Interviewer: Let's start with the two sequences. The target is a Lysozyme inhibitor LprI-like N-terminal domain-containing protein from Pseudomonas khazarica, possibly one domain of a longer chain: MVDAKVKREMNATYGRLHARLKAQSPGDADKLEDTQIAWLDYRNGQCSLATIYVGSPMHGYCPMMLNIQRLEELKEMAGQ
The binder is a nanobody, and this is its starting sequence: EVQLVESGGGLVQAGGSLRLSCVASGIVFRPLLAAWYRQPPGNERDWVATIRRGSTNYADSVKGRFTVSRDNAKNTLYLQMNSLEPEDTATYYCWDKLNEIWGQGTLVTVSS

Co-folded model of the target and the binder:
């Protein structure tokens, strides 16, 4: 499934970036972790609202869109 | 792929203790940012405890009795449960926030 593949790639990219930052700049690794947690909370809240107030198809579509965008953000930070 | 496996559940008398383990397997690139939840029979899954970079938080119903800890070298999360009460009877699940993955659960039954 496309969303599952994107989510796995997002998590793997996050993990690699976090590990590199932990070795080089531990404070930035902590900041990345905090940012990822906040982003997950944002995604889940936003997509819950979209499912109710835009329509039930958003239950699948909204997190897929946001996961794709986040993956690209993480790739850019990782120099990919 | 990351998987979480809980163990250590069983039958224990009220007042007793158990230690649960949650072992992460597969490709793990960082320490677990994890929590324990529990689901009493016929009820919803309830939050129990969270650990994040050594900081811990507990549900009021378990505070002082349960302790969460982590061994990063073993990719293992622990839940030490003391002074168990029949109301603690539940299937206990570990949860990894960052991967959004649940374990399969381990059953704890506390008899009076």
């Amino acid at each position: 499934m496309v969303d599952a593949k994107v989510k796995r790639e997002m998590n793997a990219t996050y993990g690699r970036l976090h590990a590199r930052l932990k070795a080089q700049s531990p404070g930035d690794a902590d900041k990345l972790e905090d940012t990822q947690i906040a982003w997950l909370d944002y995604r889940n809240g936003q997509c819950s609202l979209a499912t109710i107030y835009v329509g039930s198809p958003m239950h699948g579509y909204c997190p897929m869109m946001l996961n794709i965008q986040r993956l690209e953000e993480l790739k850019e930070m990782a120099g990919q | 792929e990351v998987q979480l496996v809980e163990s250590g559940g069983g039958l224990v008398q009220a007042g007793g203790s158990l230690r649960l383990s949650c072992v992460a397997s597969g490709i793990v690139f960082r320490p677990l940012l994890a929590a324990w939840y529990r689901q009493p029979p016929g009820n919803e899954r309830d939050w129990v405890a969270t650990i994040r970079r050594g900081s811990t938080n507990y549900a009021d119903s378990v505070k002082g009795r349960f302790t969460v800890s982590r061994d990063n070298a073993k990719n293992t999360l622990y839940l030490q449960m003391n002074s168990l009460e029949p109301e603690d009877t539940a299937t206990y699940y570990c949860w990894d926030k960052l991967n959004e993955i649940w374990g399969q659960g381990t059953l704890v039954t506390v008899s009076s």
Where do they meet?

Designer: On a helical surface of the target. One part is acidic, with D30, E33, D34 and D41. Another offers the positive charges of K7 and R43, and between them lie Y14, I37 and L40, which suit greasier side chains. Numbers simply count along each chain, not by an antibody scheme.

In the binder, CDR1 places F29 on the target's G15, R30 on Y14 and L33 on I37. In CDR2, R52 pairs with D34 and R53 with D30, E33 and D34. In CDR3, K97 pairs with D41, L98 rests on Y14 and Q36, N99 hydrogen-bonds to N11, and E100 pairs with K7 and R43. Both the structures and the verdicts on binding are computed from models of the complex; nothing here is measured.

Interviewer: The first mutant carries L98->E and E100->Q, both in CDR3. What is at stake?

Designer: L98 covers the target's Y14 and Q36. E100 forms salt bridges with K7 and R43 and a hydrogen bond with N44. The pair is strongly disfavored by the calculation, so the starting design stays the running best. The model finds no dependable placement for either new side chain. A likely reason is that the charges are now misplaced: glutamate puts one where a greasy residue sat, and neutral glutamine cannot pair with K7 or R43.

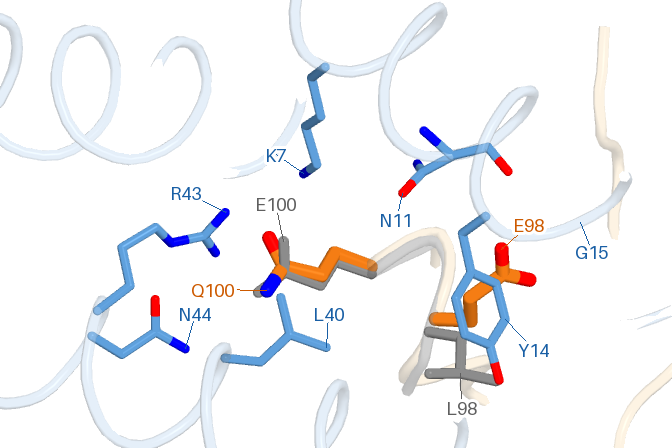
Close-up of the binder's L98->E and E100->Q, old side chains gray and new ones orange, near target residues K7, Y14 and R43 in blue. Throughout, dashed lines are the polar contacts of just the one model drawn; the description keeps to bonds found in a majority of the models.

Interviewer: Next, F29->N in CDR1 with E100->K in CDR3.

Designer: F29 sits against the target's G15, and E100 holds the same partners, K7, R43 and N44. The predicted effect is heavily negative, and neither substitution is kept. No trustworthy interface emerges, so there are no new contacts to read. The charge reversal at 100 is the plainest suspect, since lysine would face K7 and R43 with a like charge, but F29->N may contribute.

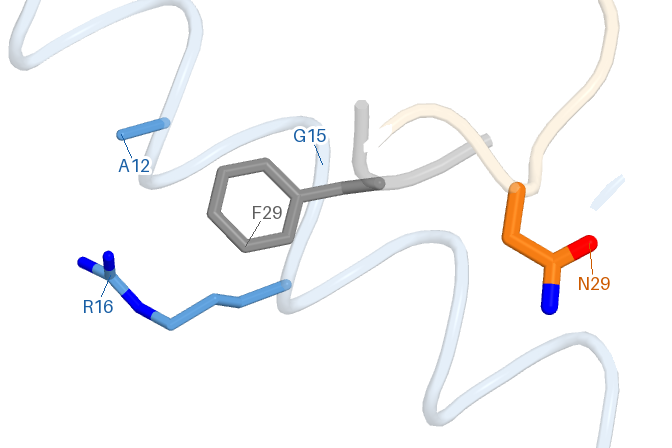
Close-up of the binder's F29->N, laid onto the earlier pose, near target residues A12, G15 and R16.

Interviewer: Then F29->Y, which keeps the aromatic ring, alongside R52->S in CDR2.

Designer: F29 again starts on G15, while R52 pairs with D34 and lies along I37. This mutant is a poorer predicted binder, though the drop is smaller than for the two before it. The running best is unchanged. The model offers no reliable contacts for Y29 or S52. Serine is short and uncharged, so it probably can't replace arginine's reach and charge, but the two substitutions can't be separated.

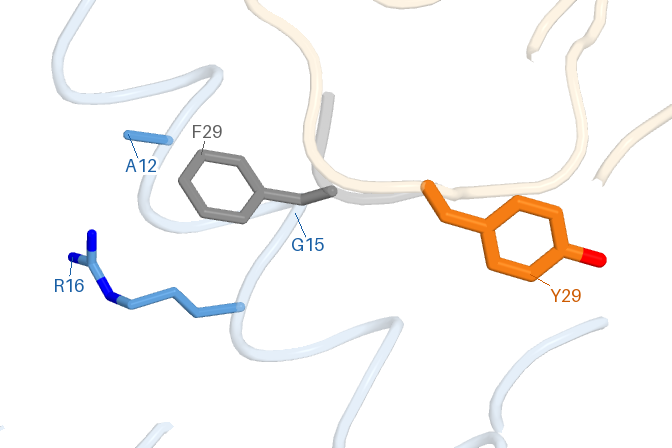
Close-up of the binder's F29->Y, laid onto the earlier pose, near target residues A12, G15 and R16.

Interviewer: What about L33->Y in CDR1 together with N99->R in CDR3?

Designer: L33 packs against the target's I37, and N99 hydrogen-bonds to N11. The calculation sees essentially no change, so neither substitution is adopted. Y33 keeps I37, adds E33 and hydrogen-bonds to D34. R99 stays on N11, now through its own backbone. Meanwhile R52 loses its salt bridge with D34 and E100 its bond to N44. Gains and losses may simply offset each other.

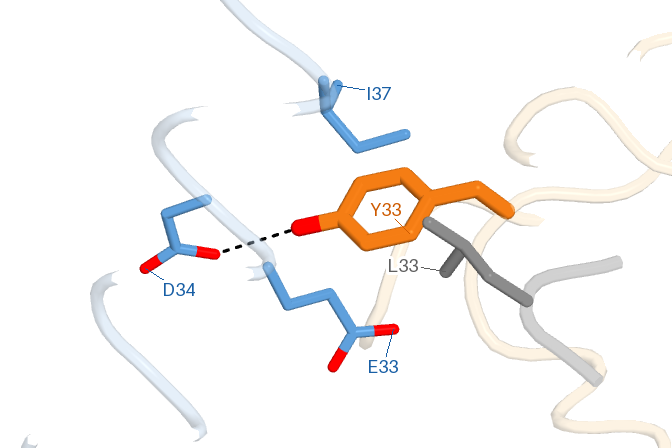
Close-up of the binder's L33->Y, near target residues E33, D34 and I37.

Interviewer: The next mutant has neighboring substitutions in CDR3, L98->I and N99->Y.

Designer: L98 starts on the target's Y14 and Q36, N99 on N11. Together the changes are predicted to boost binding, and both carry forward into a new running best. I98 touches Y14, E33 and I37. Y99 bonds to N11 through its backbone, and its side chain covers N11 and Y14. The likely gain is more greasy and aromatic surface against Y14, though the pair doesn't show which change matters more.

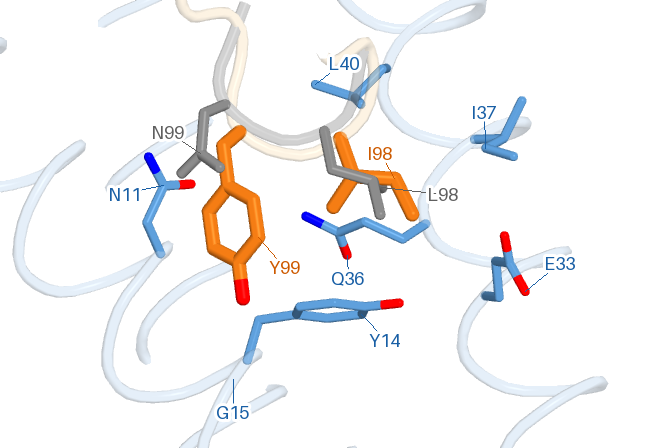
Close-up of the binder's L98->I and N99->Y, near target residues N11, Y14, E33 and I37.

Interviewer: From there, F29->G and L32->A, both in CDR1.

Designer: In the current model neither F29 nor L32 has a steady contact with the target. The calculation strongly favors this mutant, and both substitutions join the running best. G29 still touches nothing, while A32 now rests on E33 and I98 picks up Q36. Perhaps the smaller side chains let the loop settle more closely, but these modest contacts don't fully explain so large a predicted gain.

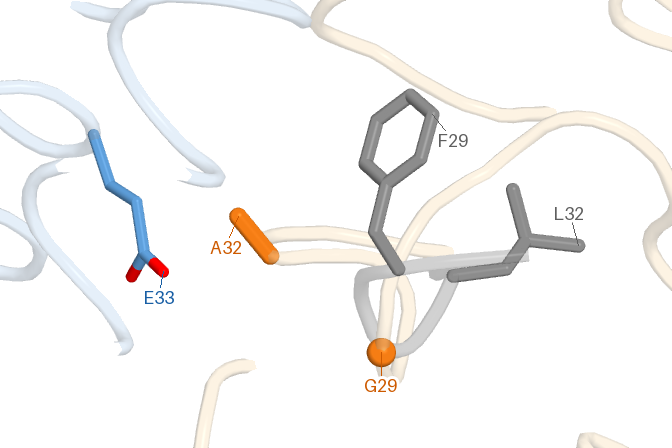
Close-up of the binder's F29->G and L32->A, with the old binder laid onto the new pose, near target residue E33.

Interviewer: Now L33->Y returns, this time with I98->L.

Designer: L33 packs on the target's I37, and I98 reaches Y14, E33, Q36 and I37. The mutant is a poorer predicted binder, and the running best keeps L33 and I98. Y33 still meets I37, but L98 no longer touches E33. Leucine is just as greasy as isoleucine, so the difference may be one of shape, with the branched side chain filling this spot better.

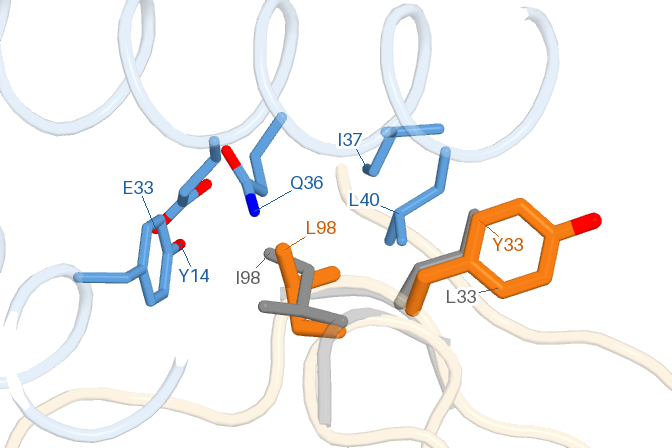
Close-up of the binder's L33->Y and I98->L, near target residues Y14, E33, Q36 and I37.

Interviewer: A32->K in CDR1 and Y99->H in CDR3?

Designer: A32 rests on the target's E33; Y99 lies over N11 and Y14. The predicted effect is strongly negative, and both substitutions are dropped. K32 stays at E33 and adds a backbone hydrogen bond there, but R53 loses its own salt bridge with E33. H99 keeps N11 and loses Y14. Histidine's smaller, more polar ring probably covers Y14 less well, although K32 could share the blame.

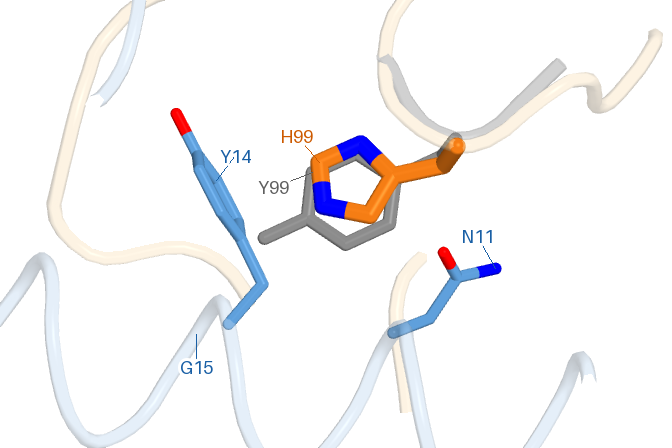
Close-up of the binder's Y99->H, near target residues N11, Y14 and G15.

Interviewer: Two more in CDR1: R30->K and L33->G.

Designer: R30 sits near the target's K22, an unhelpful meeting of like charges, and L33 packs on I37. Binding is predicted to diminish, so the running best stands. K30 moves onto E33, but G33 touches nothing. Glycine has no side chain to cover I37, which is the likeliest cost here.

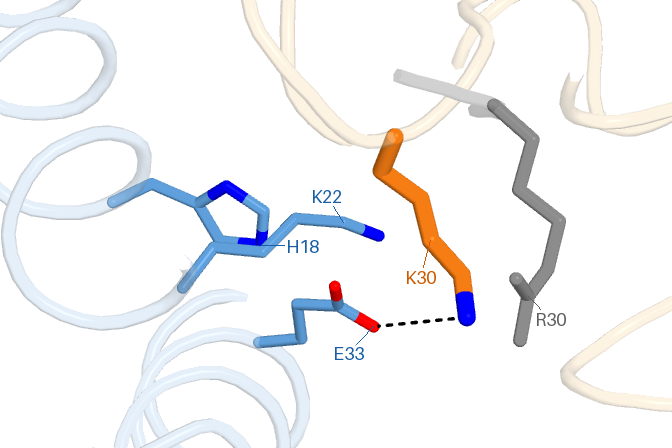
Close-up of the binder's R30->K, near target residues H18, K22 and E33.

Interviewer: R53->G in CDR2 with Y99->M in CDR3.

Designer: R53 packs on the target's D30 and forms salt bridges with E33 and D34. Y99 covers N11 and Y14. This one is a far poorer predicted binder and is set aside. M99 holds on to both N11 and Y14, whereas G53 contacts nothing. The loss of a positive charge facing three acids is the likelier cause, though methionine's part can't be excluded.

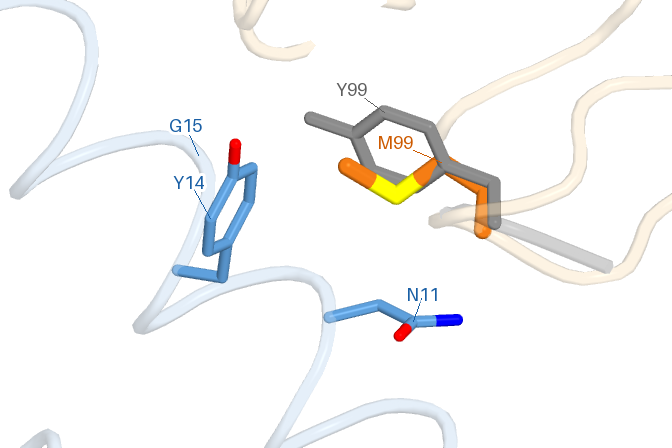
Close-up of the binder's Y99->M, near target residues N11, Y14 and G15.

Interviewer: And R52->L in CDR2 with Y99->D in CDR3?

Designer: R52 pairs with the target's D34 and packs on I37, and Y99 sits on N11 and Y14. The calculation disfavors the mutant by a wide margin, leaving the running best alone. It gives no convincing pose, so the contacts can't say why. One plausible factor is that aspartate, small and charged, gives up the aromatic surface that tyrosine lays on Y14.

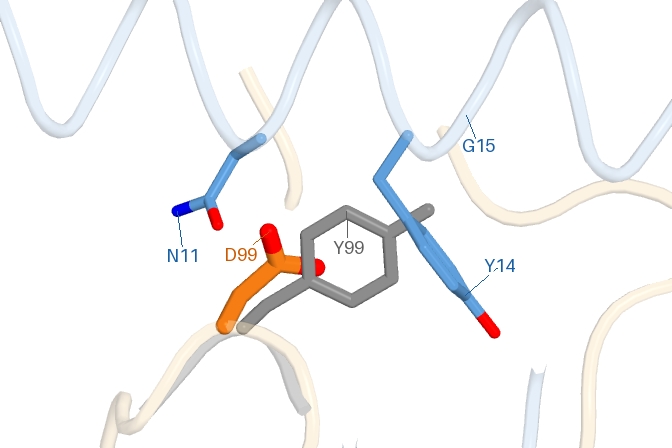
Close-up of the binder's Y99->D, laid onto the earlier pose, near target residues N11, Y14 and G15.

Interviewer: Y99->H comes back, now beside E100->W.

Designer: Y99 covers the target's N11 and Y14. E100 packs on K7 and L40 and pairs with K7 and R43. Binding is predicted to diminish sharply, and neither change is retained. H99 again keeps N11 but not Y14. W100 has only a backbone hydrogen bond to K7. Tryptophan is large but uncharged, so it can't replace the salt bridges, which probably accounts for much of the drop.

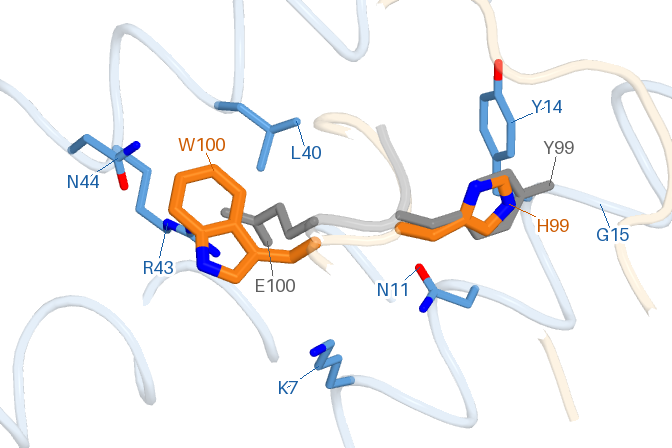
Close-up of the binder's Y99->H and E100->W, near target residues K7, N11, Y14, L40 and R43.

Interviewer: Then R52->V in CDR2 and K97->F in CDR3.

Designer: R52 has its salt bridge with the target's D34 and its contact with I37. K97 packs on I37 and L40 and pairs with D41. The predicted effect is severely negative; R52 and K97 stay. V52 reaches nothing, and F97 only grazes L40. Phenylalanine has no charge to offer D41, a likely part of the cost, but both positions lose contacts.

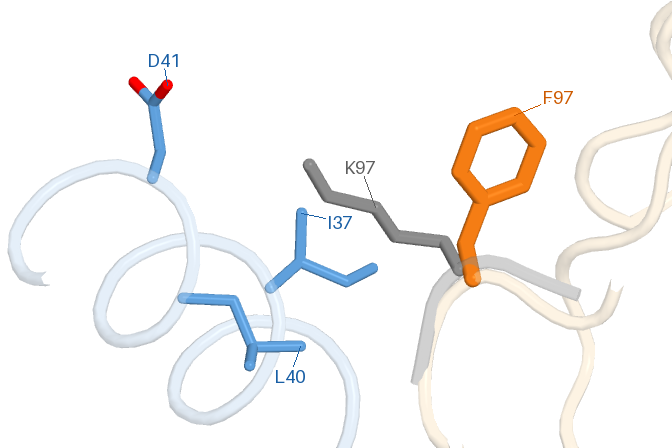
Close-up of the binder's K97->F, near target residues I37, L40 and D41.

Interviewer: Two conservative-looking substitutions now, Y99->F and E100->D.

Designer: Y99 lies on the target's N11 and Y14, and E100 bridges K7 and R43. Even so, this is a much poorer predicted binder, and the running best remains. F99 keeps its contacts and adds M10. D100 keeps R43 and gains N44 but loses K7, and K97 lets go of D41. The shorter acid may not serve both positive residues at once.

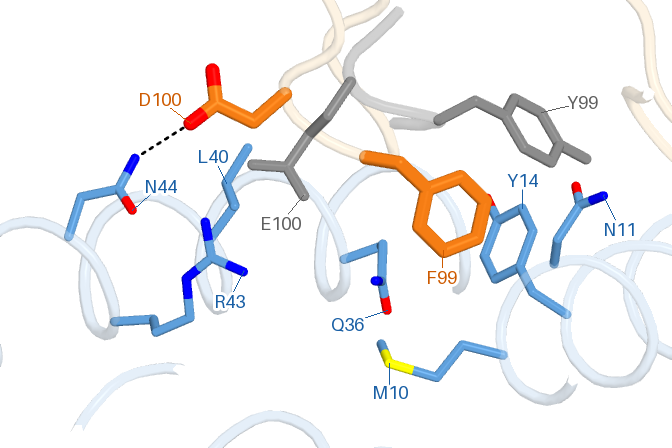
Close-up of the binder's Y99->F and E100->D, near target residues M10, N11, Y14, R43 and N44.

Interviewer: R52->Y in CDR2 with I98->T in CDR3.

Designer: R52 pairs with the target's D34 and touches I37; I98 spans Y14, E33, Q36 and I37. The calculation comes down hard against the pair, and neither is carried forward. Y52 hydrogen-bonds to D34 but misses I37. T98 keeps only Y14, and L33 also loses I37. Threonine is smaller and more polar than isoleucine, so it probably leaves that greasy patch poorly covered.

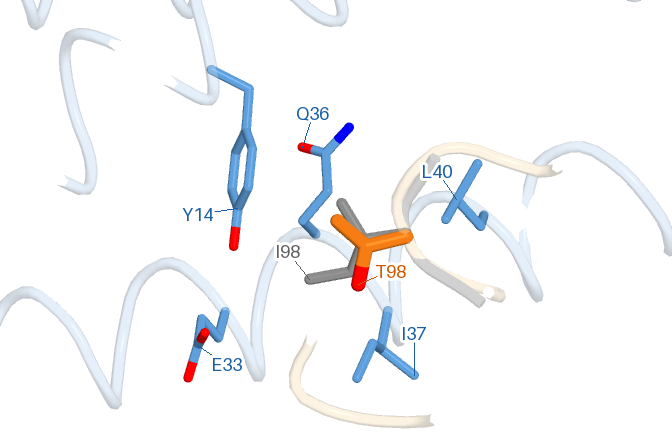
Close-up of the binder's I98->T, near target residues Y14, E33, Q36 and I37.

Interviewer: And R52->Y with R30->G in CDR1?

Designer: R30 is close to the target's K22, positive near positive, and R52 has the same two partners, D34 and I37. This is a better predicted binder, and both substitutions enter the running best. G30 touches nothing, which removes the like charge near K22. Y52 hydrogen-bonds to D34 and packs on I37, so an aromatic side chain can apparently serve both. The credit can't be divided between them.

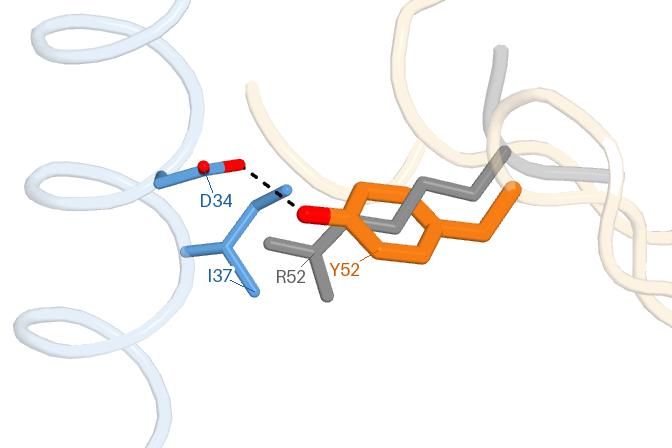
Close-up of the binder's R52->Y, near target residues D34 and I37.

Interviewer: So where does the running best end up?

Designer: That mutant is the best overall, with a large predicted improvement over the start. It carries F29->G, R30->G, L32->A, R52->Y, L98->I and N99->Y: EVQLVESGGGLVQAGGSLRLSCVASGIVGGPALAAWYRQPPGNERDWVATIYRGSTNYADSVKGRFTVSRDNAKNTLYLQMNSLEPEDTATYYCWDKIYEIWGQGTLVTVSS

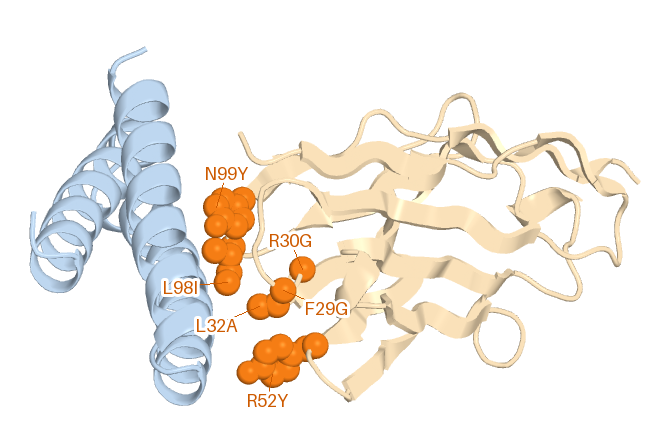
The whole final complex, target pale blue and binder pale orange, with the side chains that differ from the start as orange spheres.

Interviewer: What does this target want from a binder?

Designer: The predictions favor matching each part of the surface with its own chemistry. Most substitutions came in pairs, so these are leanings, not proofs.

Position 100 wants a glutamate for the target's K7 and R43. Glutamine, lysine, tryptophan and even aspartate all came with large predicted losses. Positive charge suits 53, facing D30, E33 and D34, and 97, facing D41; each was replaced only once, with a partner, and fared badly.

Position 98 wants a greasy, branched side chain over Y14 and I37. Isoleucine is favored, leucine looks somewhat worse, and glutamate and threonine sit in strongly disfavored mutants. Position 99 seems to prefer tyrosine over N11 and Y14, though its replacements were never tested alone.

Position 33 needs a side chain that covers I37: leucine serves, tyrosine brings no gain, and glycine leaves a gap. At 52, tyrosine can meet both D34 and I37, but its result depends on its partner: poor with threonine at 98, good with glycine at 30.

In CDR1, small residues at 29, 30 and 32 belong to the favored mutants, for reasons the contacts only partly show. What to avoid is positive charge near K22, K7 or R43, and polar or undersized side chains over the greasy center.